Fitting a minibinder to a DUF4347 domain

A binder for this site had to cover exposed hydrophobic side chains on a set of strands while accommodating the glutamates around them. Burying nonpolar surface is generally favorable, but burying a charge without a partner is costly. The target was a DUF4347 domain-containing protein from Blastopirellula, possibly just one domain of it, and the binder had 74 residues.

Target sequence: MSYGQMILLTAADPWDLERLEAHLCADCEAEPEIGMLISSSPEGARFLELQWEDWAIAVVYESGDIVRQESAEIAQSFAEFREDQERIANCSQRIIVMASDDPEMEHFHDFALLIESLEKLPGAVLFDPENETFS

Starting binder: SLEEVLRIAEEIADELEAEARARRARGERLPWWKFYLARVRVDDEVYTLLFKVRGGEIELLIANPDGHFYELRR

Computed backbone of the complex, before any changes:
């Protein structure tokens, strides 16, 4: 069982991985044993890795024209009757959460807590791209 | 070595492509996106592999323990 979630950040205020790390650290005060590491590519792609002994999550921040194009596709295809369709369509920044395999669902609550923390971000809209649903 | 990590990543990518072909052959619709993360241990180092699958196309990022990583597109 691999968990995944997209969070569209529809507010104008820009984010970044360091700001996300600070937010998660403030919310995860009760989980002090999670390792956090920011990884970067030579091409500039970056993600935050949250590490448990036997499990990991990547939190990927993306922004720019490609994100806006894909947000418009999501809005057109899956947000047709939502009041916030236009706000979704114009979104130019997002978070993608990817988790390693969890076949016995030992870490579902850890995933859920992370998503709850990210849901608090201004203008957050949760979209599940595998099931093509908003929450 | 990095060569072994890339070989493992290519094997996983081949499996993901085969799964997508099998689903399509059964008449199933592929999800808009599916994300997958794998951690692989090679020579006592752990590498993180991030797979972003859209319509059967795969984008792969490999992160080594010191925070450098590579992109592989298929």
């Amino acid at each position: 069982m691999s968990y995944g979630q997209m969070i569209l950040l529809t507010a104008a205020d820009p984010w970044d991985l360091e700001r996300l790390e600070a937010h998660l650290c403030a919310d995860c005060e009760a989980e002090p044993e999670i390792g956090m590491l920011i990884s970067s590519s030579p091409e500039g792609a970056r993600f935050l890795e949250l590490q448990w002994e036997d499990w990991a999550i990547a939190v990927v921040y993306e922004s720019g024209d490609i994100v806006r194009q894909e947000s418009a596709e999501i809005a057109q295809s899956f947000a047709e009757f939502r009041e916030d369709q236009e706000r979704i369509a114009n979104c130019s920044q997002r978070i993608i959460v990817m988790a390693s395999d969890d076949p016995e669902m030992e870490h579902f609550h850890d995933f859920a807590l992370l998503i709850e923390s990210l849901e608090k971000l201004p203008g957050a809209v949760l979209f599940d791209p595998e099931n093509e649903t908003f929450s | 070595s990095l060569e072994e990590v890339l070989r493992i990543a290519e094997e996983i990518a081949d499996e993901l492509e085969a799964e997508a072909r099998a689903r399509r052959a059964r008449g199933e619709r592929l999800p808009w996106w599916k994300f997958y993360l794998a951690r692989v241990r090679v020579d006592d180092e752990v590498y993180t592999l991030l797979f972003k699958v859209r319509g059967g196309e795969i984008e792969l990022l490999i992160a080594n323990p010191d925070g450098h990583f590579y992109e592989l597109r298929r």

Every structure and binding effect described here, however plausible, was computed rather than measured. Each step made one or more swaps in the working design, meaning the best binder so far, and was judged against it.

Step 1. The swap T48R replaced a threonine on the binder's second strand that touched and hydrogen-bonded to target E49. If it were made, the model suggested, binding would probably be compromised. No reliable pose emerged, so the reason remained uncertain, although arginine might have seemed a natural partner for glutamate. T48 stayed.

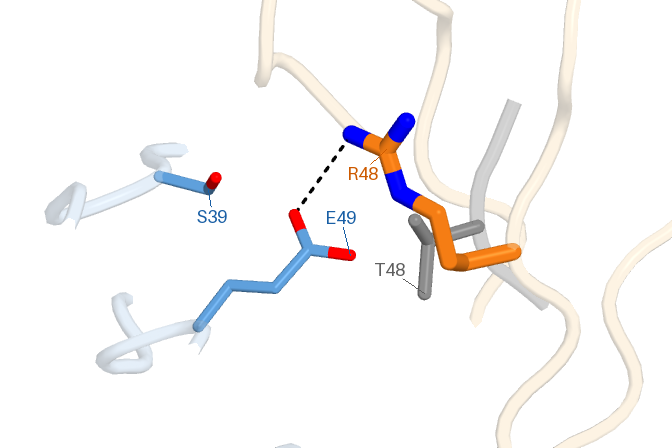
T48R near target S39 and E49, with the old side chain gray, the new one orange and target residues blue. In every panel, a dashed line is a polar contact in that particular model; the text counts only contacts that most of the models share.

Step 2. Consider F69A, on the binder's fourth strand, where the phenylalanine lay against target S39, S40, S41, A45 and F47. It was predicted to help binding. Alanine kept contact with S40 and S41 and formed a backbone-to-backbone hydrogen bond with S40, while binder L61 reached target A45. Removing the ring probably let the main chains approach each other. F69A entered the working design.

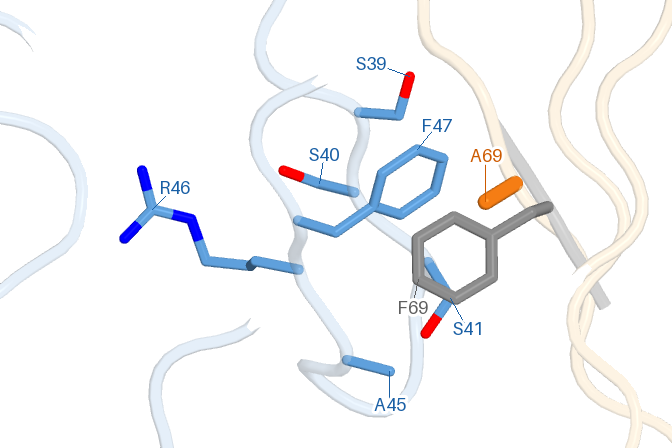
F69A beside target S39, S40, S41, A45 and F47.

Step 3. P65R changed a binder loop proline that only grazed target L37. When assessed, the variant was predicted to perform like the working design. Arginine was just as peripheral, and a new salt bridge between binder R39 and target E49 brought no evident benefit. Proline was retained.

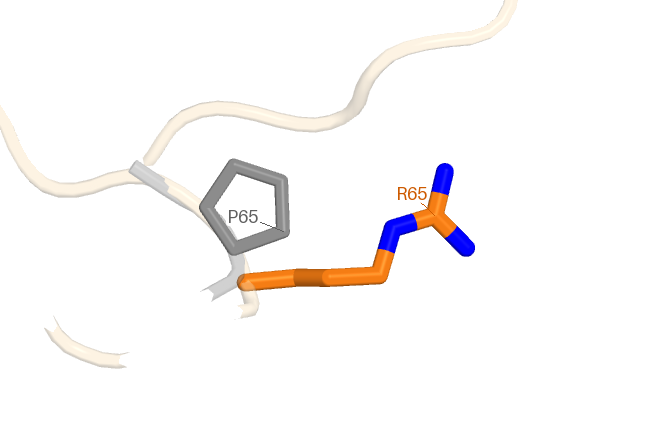
P65R, with no target residue close enough to be drawn.

Step 4. L50A and A69N came together. Binder L50, on the second strand, rested on target F47, A58 and M98, while A69 paired with the target backbone at S40. In this variant, predicted recognition was far poorer than in the working design. A50 reached only M98, and N69 had no stable contact. Lost hydrophobic cover and lost backbone pairing could each have contributed, and neither swap was kept.

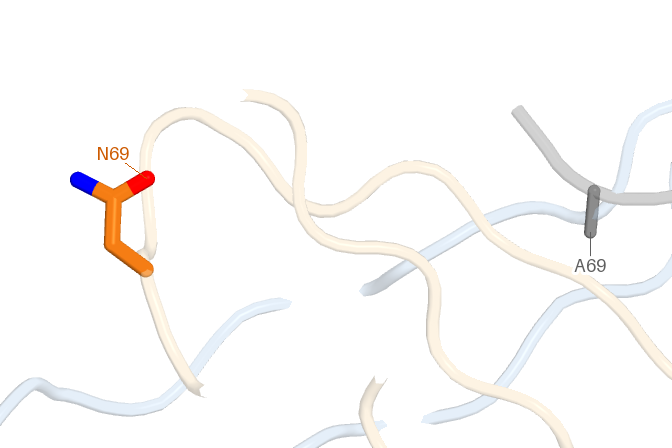
A69N, with the old binder laid onto the new pose and no target residue close enough to be drawn.

Step 5. L37Y altered a leucine on the binder's first strand that contacted target A58, M98 and S100. With tyrosine in place, predicted affinity fell. The ring touched more of the target and hydrogen-bonded to E49, but binder R39 lost its bond to the backbone of target W55. A rigid aromatic group may have fitted this spot awkwardly despite its reach. Leucine remained.

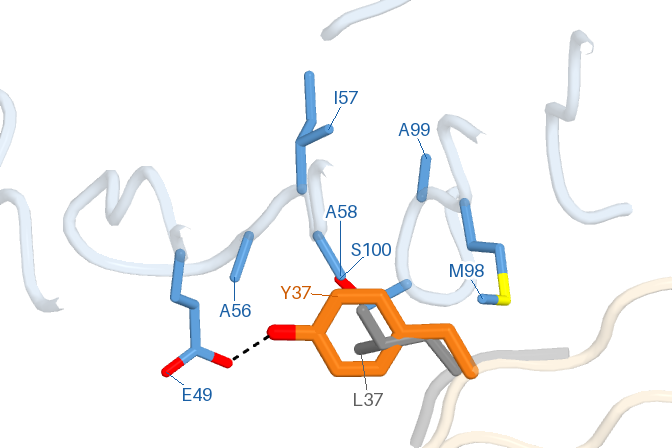
L37Y among target E49, A56, I57, A58, M98, A99 and S100.

Step 6. F35M replaced a first-strand ring lying on target I96, M98 and P129, and A69R replaced the alanine beside target S40. This form was predicted to perform worse than the working design. Methionine preserved the ring's contacts and added target G4 and Q5, whereas arginine lost the backbone pairing and hardly met the target. That suggested trouble at binder position 69, though the effects could not be separated. Both were dropped.

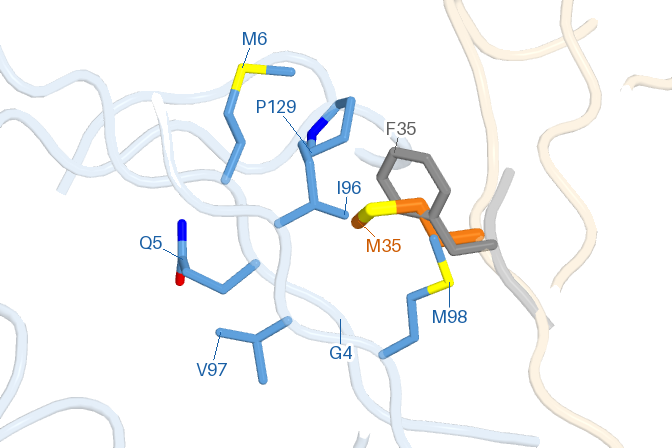
F35M near target G4, Q5, I96, M98 and P129.

Step 7. L50I exchanged the leucine over target F47, A58 and M98 for its isomer. Binding was expected to suffer if this swap were made. Isoleucine touched the same residues, and binder R39 lost its bond to the backbone of target W55. The contacts explained little, although branching nearer the backbone may have spoiled a close fit. L50 stayed.

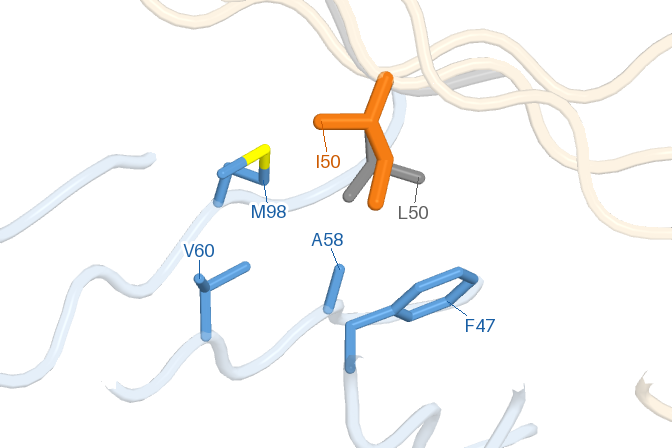
L50I against target F47, A58, V60 and M98.

Step 8. Next came R39K, on the first strand, where arginine lay against target W55 and A56 and hydrogen-bonded to the backbone of W52 and W55. It left predicted binding about the same. Lysine gave up those interactions for a salt bridge with target E49, apparently an even trade. The working design kept arginine.

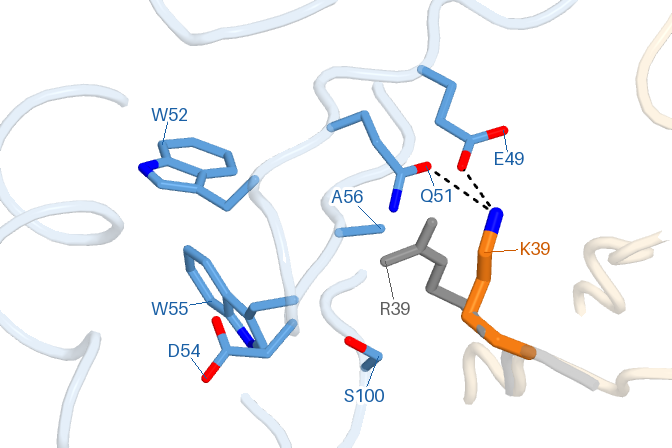
R39K near target E49, W52, W55 and A56.

Step 9. A63E put an acid on the binder's third strand, where alanine touched target F47. On assessment, the variant was predicted to underperform the working design. Glutamate hydrogen-bonded to target S39 but also sat near target E49, and binder E71 lost its bond to target S41. Repulsion between the acids plausibly outweighed the new bond, and the swap was discarded.

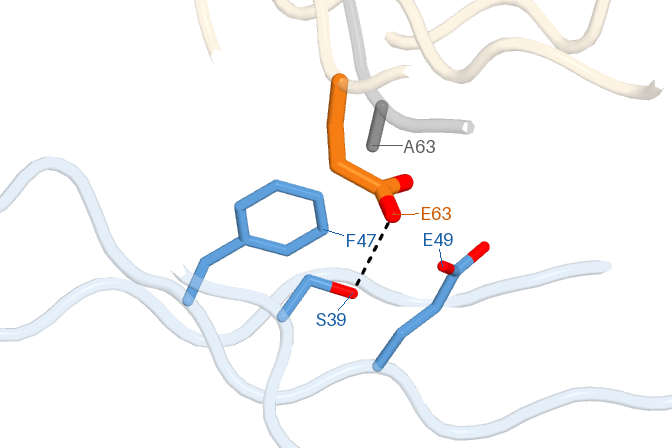
A63E beside target S39, F47 and E49.

Step 10. L50W enlarged the residue covering target F47, A58 and M98. Modelled recognition in this variant was poorer than in the working design. Tryptophan spread onto target E49, A56, I57 and A99, but binder L37 lost touch with target A58 and M98. The large ring seemed to gain ground at its neighbor's expense, and leucine was kept.

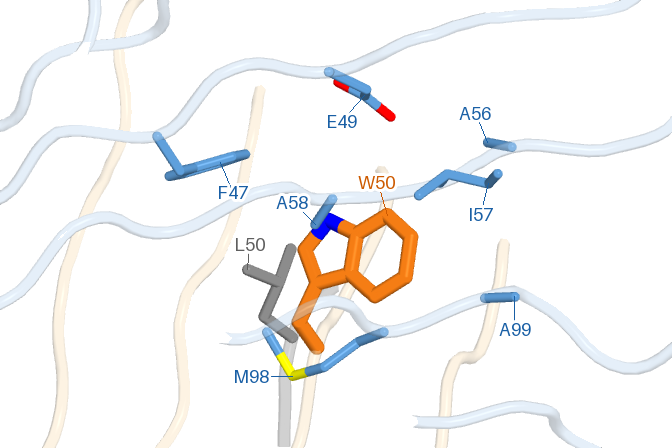
L50W over target F47, E49, A56, I57, A58, M98 and A99.

Step 11. L61T shortened a third-strand leucine that leaned on target A45 and F47. When threonine went in, predicted affinity held. The new side chain only brushed F47, suggesting that the leucine's contacts contributed little. With nothing gained, L61 remained.

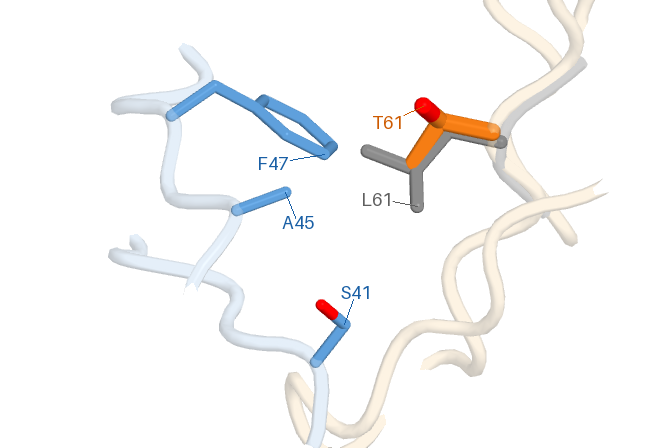
L61T near target S41, A45 and F47.

Step 12. L50V shortened the leucine on target F47, A58 and M98. Alongside it, E71R reversed the charge of a fourth-strand glutamate that hydrogen-bonded to target S41 and the backbone of A45, close to the acidic E43. This form was predicted to perform far worse than the working design. Its pose was too uncertain to interpret, so any relief of charge repulsion could not be judged, nor either swap blamed alone. Neither was adopted.

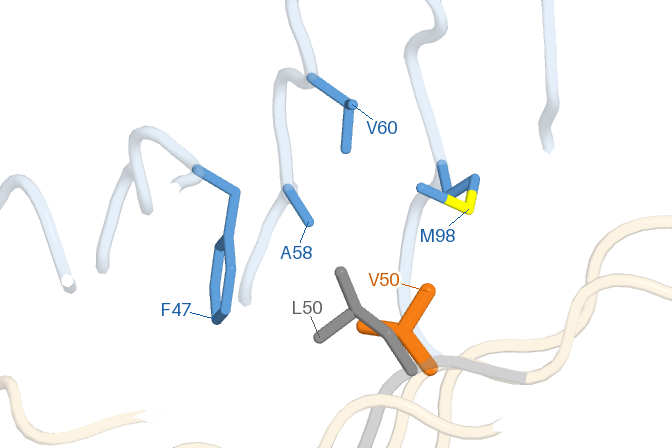
L50V near target F47, A58, V60 and M98.

Step 13. P31A removed a binder loop proline touching target E130, while A69V enlarged the alanine against target S40 and S41. Made together, these swaps would probably weaken binding, according to the model. A31 made only glancing contact. V69 kept the backbone pairing and reached target F47, but binder T48 and L61 lost their contacts with that ring. Crowding by valine or a looser loop might have been responsible, and the pair was set aside.

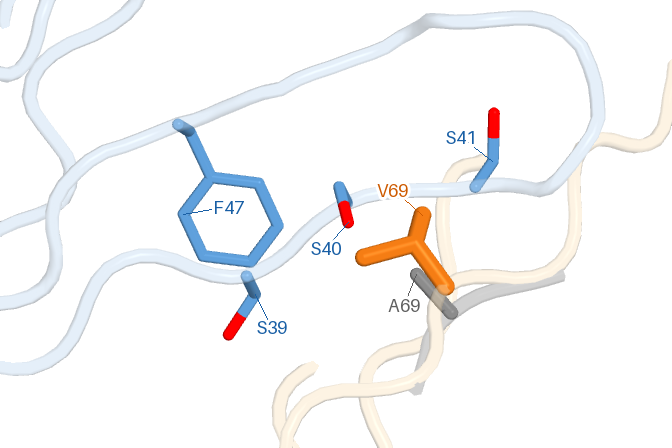
A69V beside target S39, S40, S41 and F47.

Step 14. Now take L37M, at the first-strand leucine touching target A58, M98 and S100. It was predicted to help binding. Methionine kept those partners and extended to target E49, A56, I57 and A99, while binder R39 formed a salt bridge with E49. Tyrosine had reached the same residues, so the advantage probably lay in how a slender, flexible chain settled among them. L37M joined F69A in the working design.

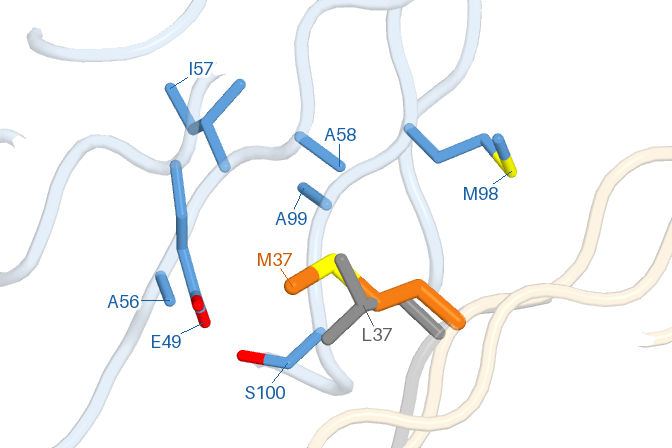
L37M among target E49, A56, I57, A58, M98, A99 and S100.

Step 15. P65R was tried again, now with methionine at binder position 37, and the loop proline still only skimmed target L37. This time the binder was predicted to underperform the working design. Arginine found no new partner, and the contacts did not explain the decline. P65 stayed.

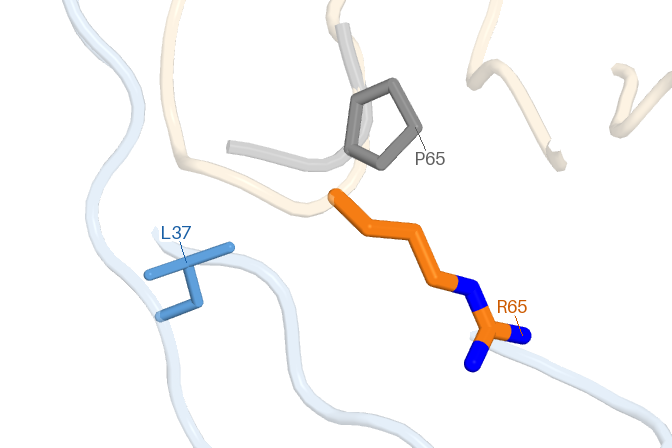
P65R near target L37.

Step 16. A69S added a hydroxyl to the alanine that touched target S40 and S41 and paired with the S40 backbone. In this variant, predicted recognition was far poorer. Serine shifted toward target P42, and both it and binder G67 lost their backbone bonds to S40. Binder E71 also let go of target S41 and A45. Small size was apparently not enough, since a polar group here seemed to unseat the strand. Alanine was retained.

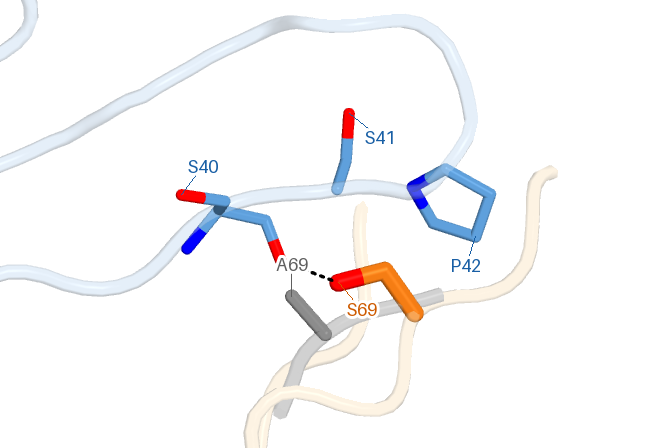
A69S beside target S40, S41 and P42.

Step 17. T48S trimmed the threonine that touched target F47 and hydrogen-bonded to E49, and A69S again replaced the alanine paired with target S40. With both in the binder, predicted affinity fell. S48 kept the bond to E49 but left F47, while S69 made only faint contact and binder E71 again lost its hydrogen bonds. The contacts did not show why the decline was milder than with A69S alone. Neither swap was carried forward.

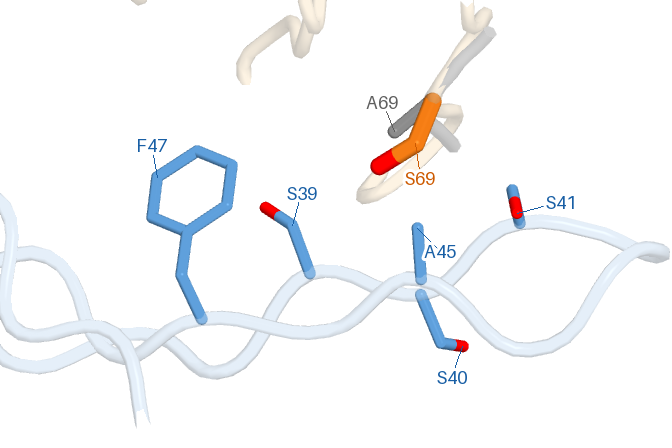
A69S near target S39, S40, S41, A45 and F47.

Step 18. R54W replaced a second-strand arginine that formed salt bridges with target E70 and E73, and A69L enlarged the alanine at target S40. This form was predicted to perform far worse than the working design. Tryptophan touched E70 but could not pair with its charge. Leucine kept the backbone bond, yet binder L61 lost target F47 and binder E71 lost its bond to target A45. Missing salt bridges and crowding were both plausible causes, and both swaps were rejected.

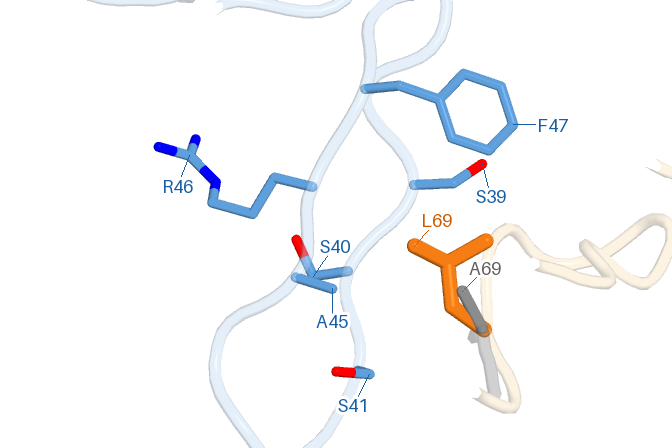
A69L against target S39, S40, S41, A45, R46 and F47.

Step 19. W32I and W33L replaced adjacent tryptophans in a binder loop. W32 touched target E73 and F78 and hydrogen-bonded through its backbone to E132, while W33 touched target E70 and P129. If both swaps were made, binding was expected to improve greatly. Isoleucine preserved the contacts of W32, leucine kept only E70, and binder P31 moved from target E130 to E132. The contacts did not account for so large a gain, though smaller side chains may have seated the loop more easily against the target helix. The pair was adopted, with no way to divide the credit.

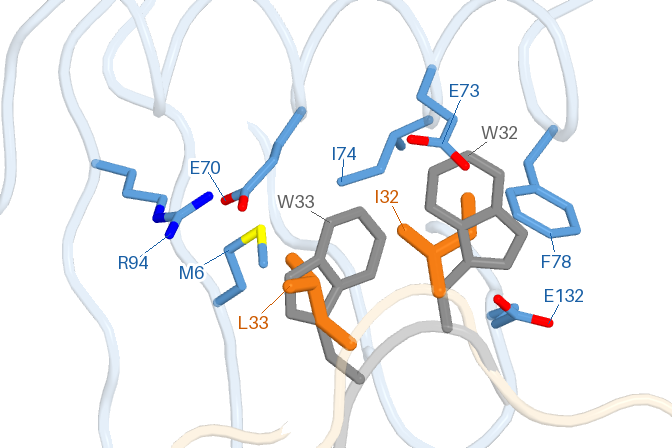
W32I and W33L near target M6, E70, E73, I74, F78 and E132.

The best design overall carried W32I, W33L, L37M and F69A. It had a confidently modelled interface and was predicted to bind far better than the starting binder.

Final binder: SLEEVLRIAEEIADELEAEARARRARGERLPILKFYMARVRVDDEVYTLLFKVRGGEIELLIANPDGHAYELRR

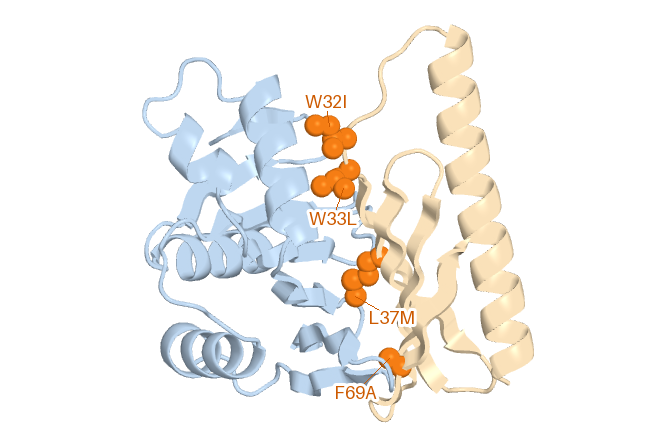
The whole final complex, with the target pale blue, the binder pale orange and side chains that differ from the start as orange spheres.

On this target, the predictions favored well-fitted nonpolar side chains over sheer contact area. Binder F35, M37 and L50 covered the hydrophobic center around target F47, A58, I96 and M98. Position 37 did best with flexible methionine, and position 50 preferred leucine to isoleucine or tryptophan. In the loop, isoleucine and leucine at positions 32 and 33 were together favored over tryptophans.

Along the edge at target S40, the models favored alanine at binder position 69, with backbone pairing through G67 and A69 and nearby hydrogen bonds from E71. Phenylalanine and serine each did worse there, and no variant with another replacement matched alanine, though those all carried a second swap.

Around the rim, binder R29, K34, R39, K52 and R54 paired with target glutamates, although their individual worth was not established. Position 39 accepted lysine and position 61 tolerated threonine. The predictions argued against arginine in place of binder T48, an acid at position 63 near target E49, and bulky rings that added contacts while disturbing their neighbors.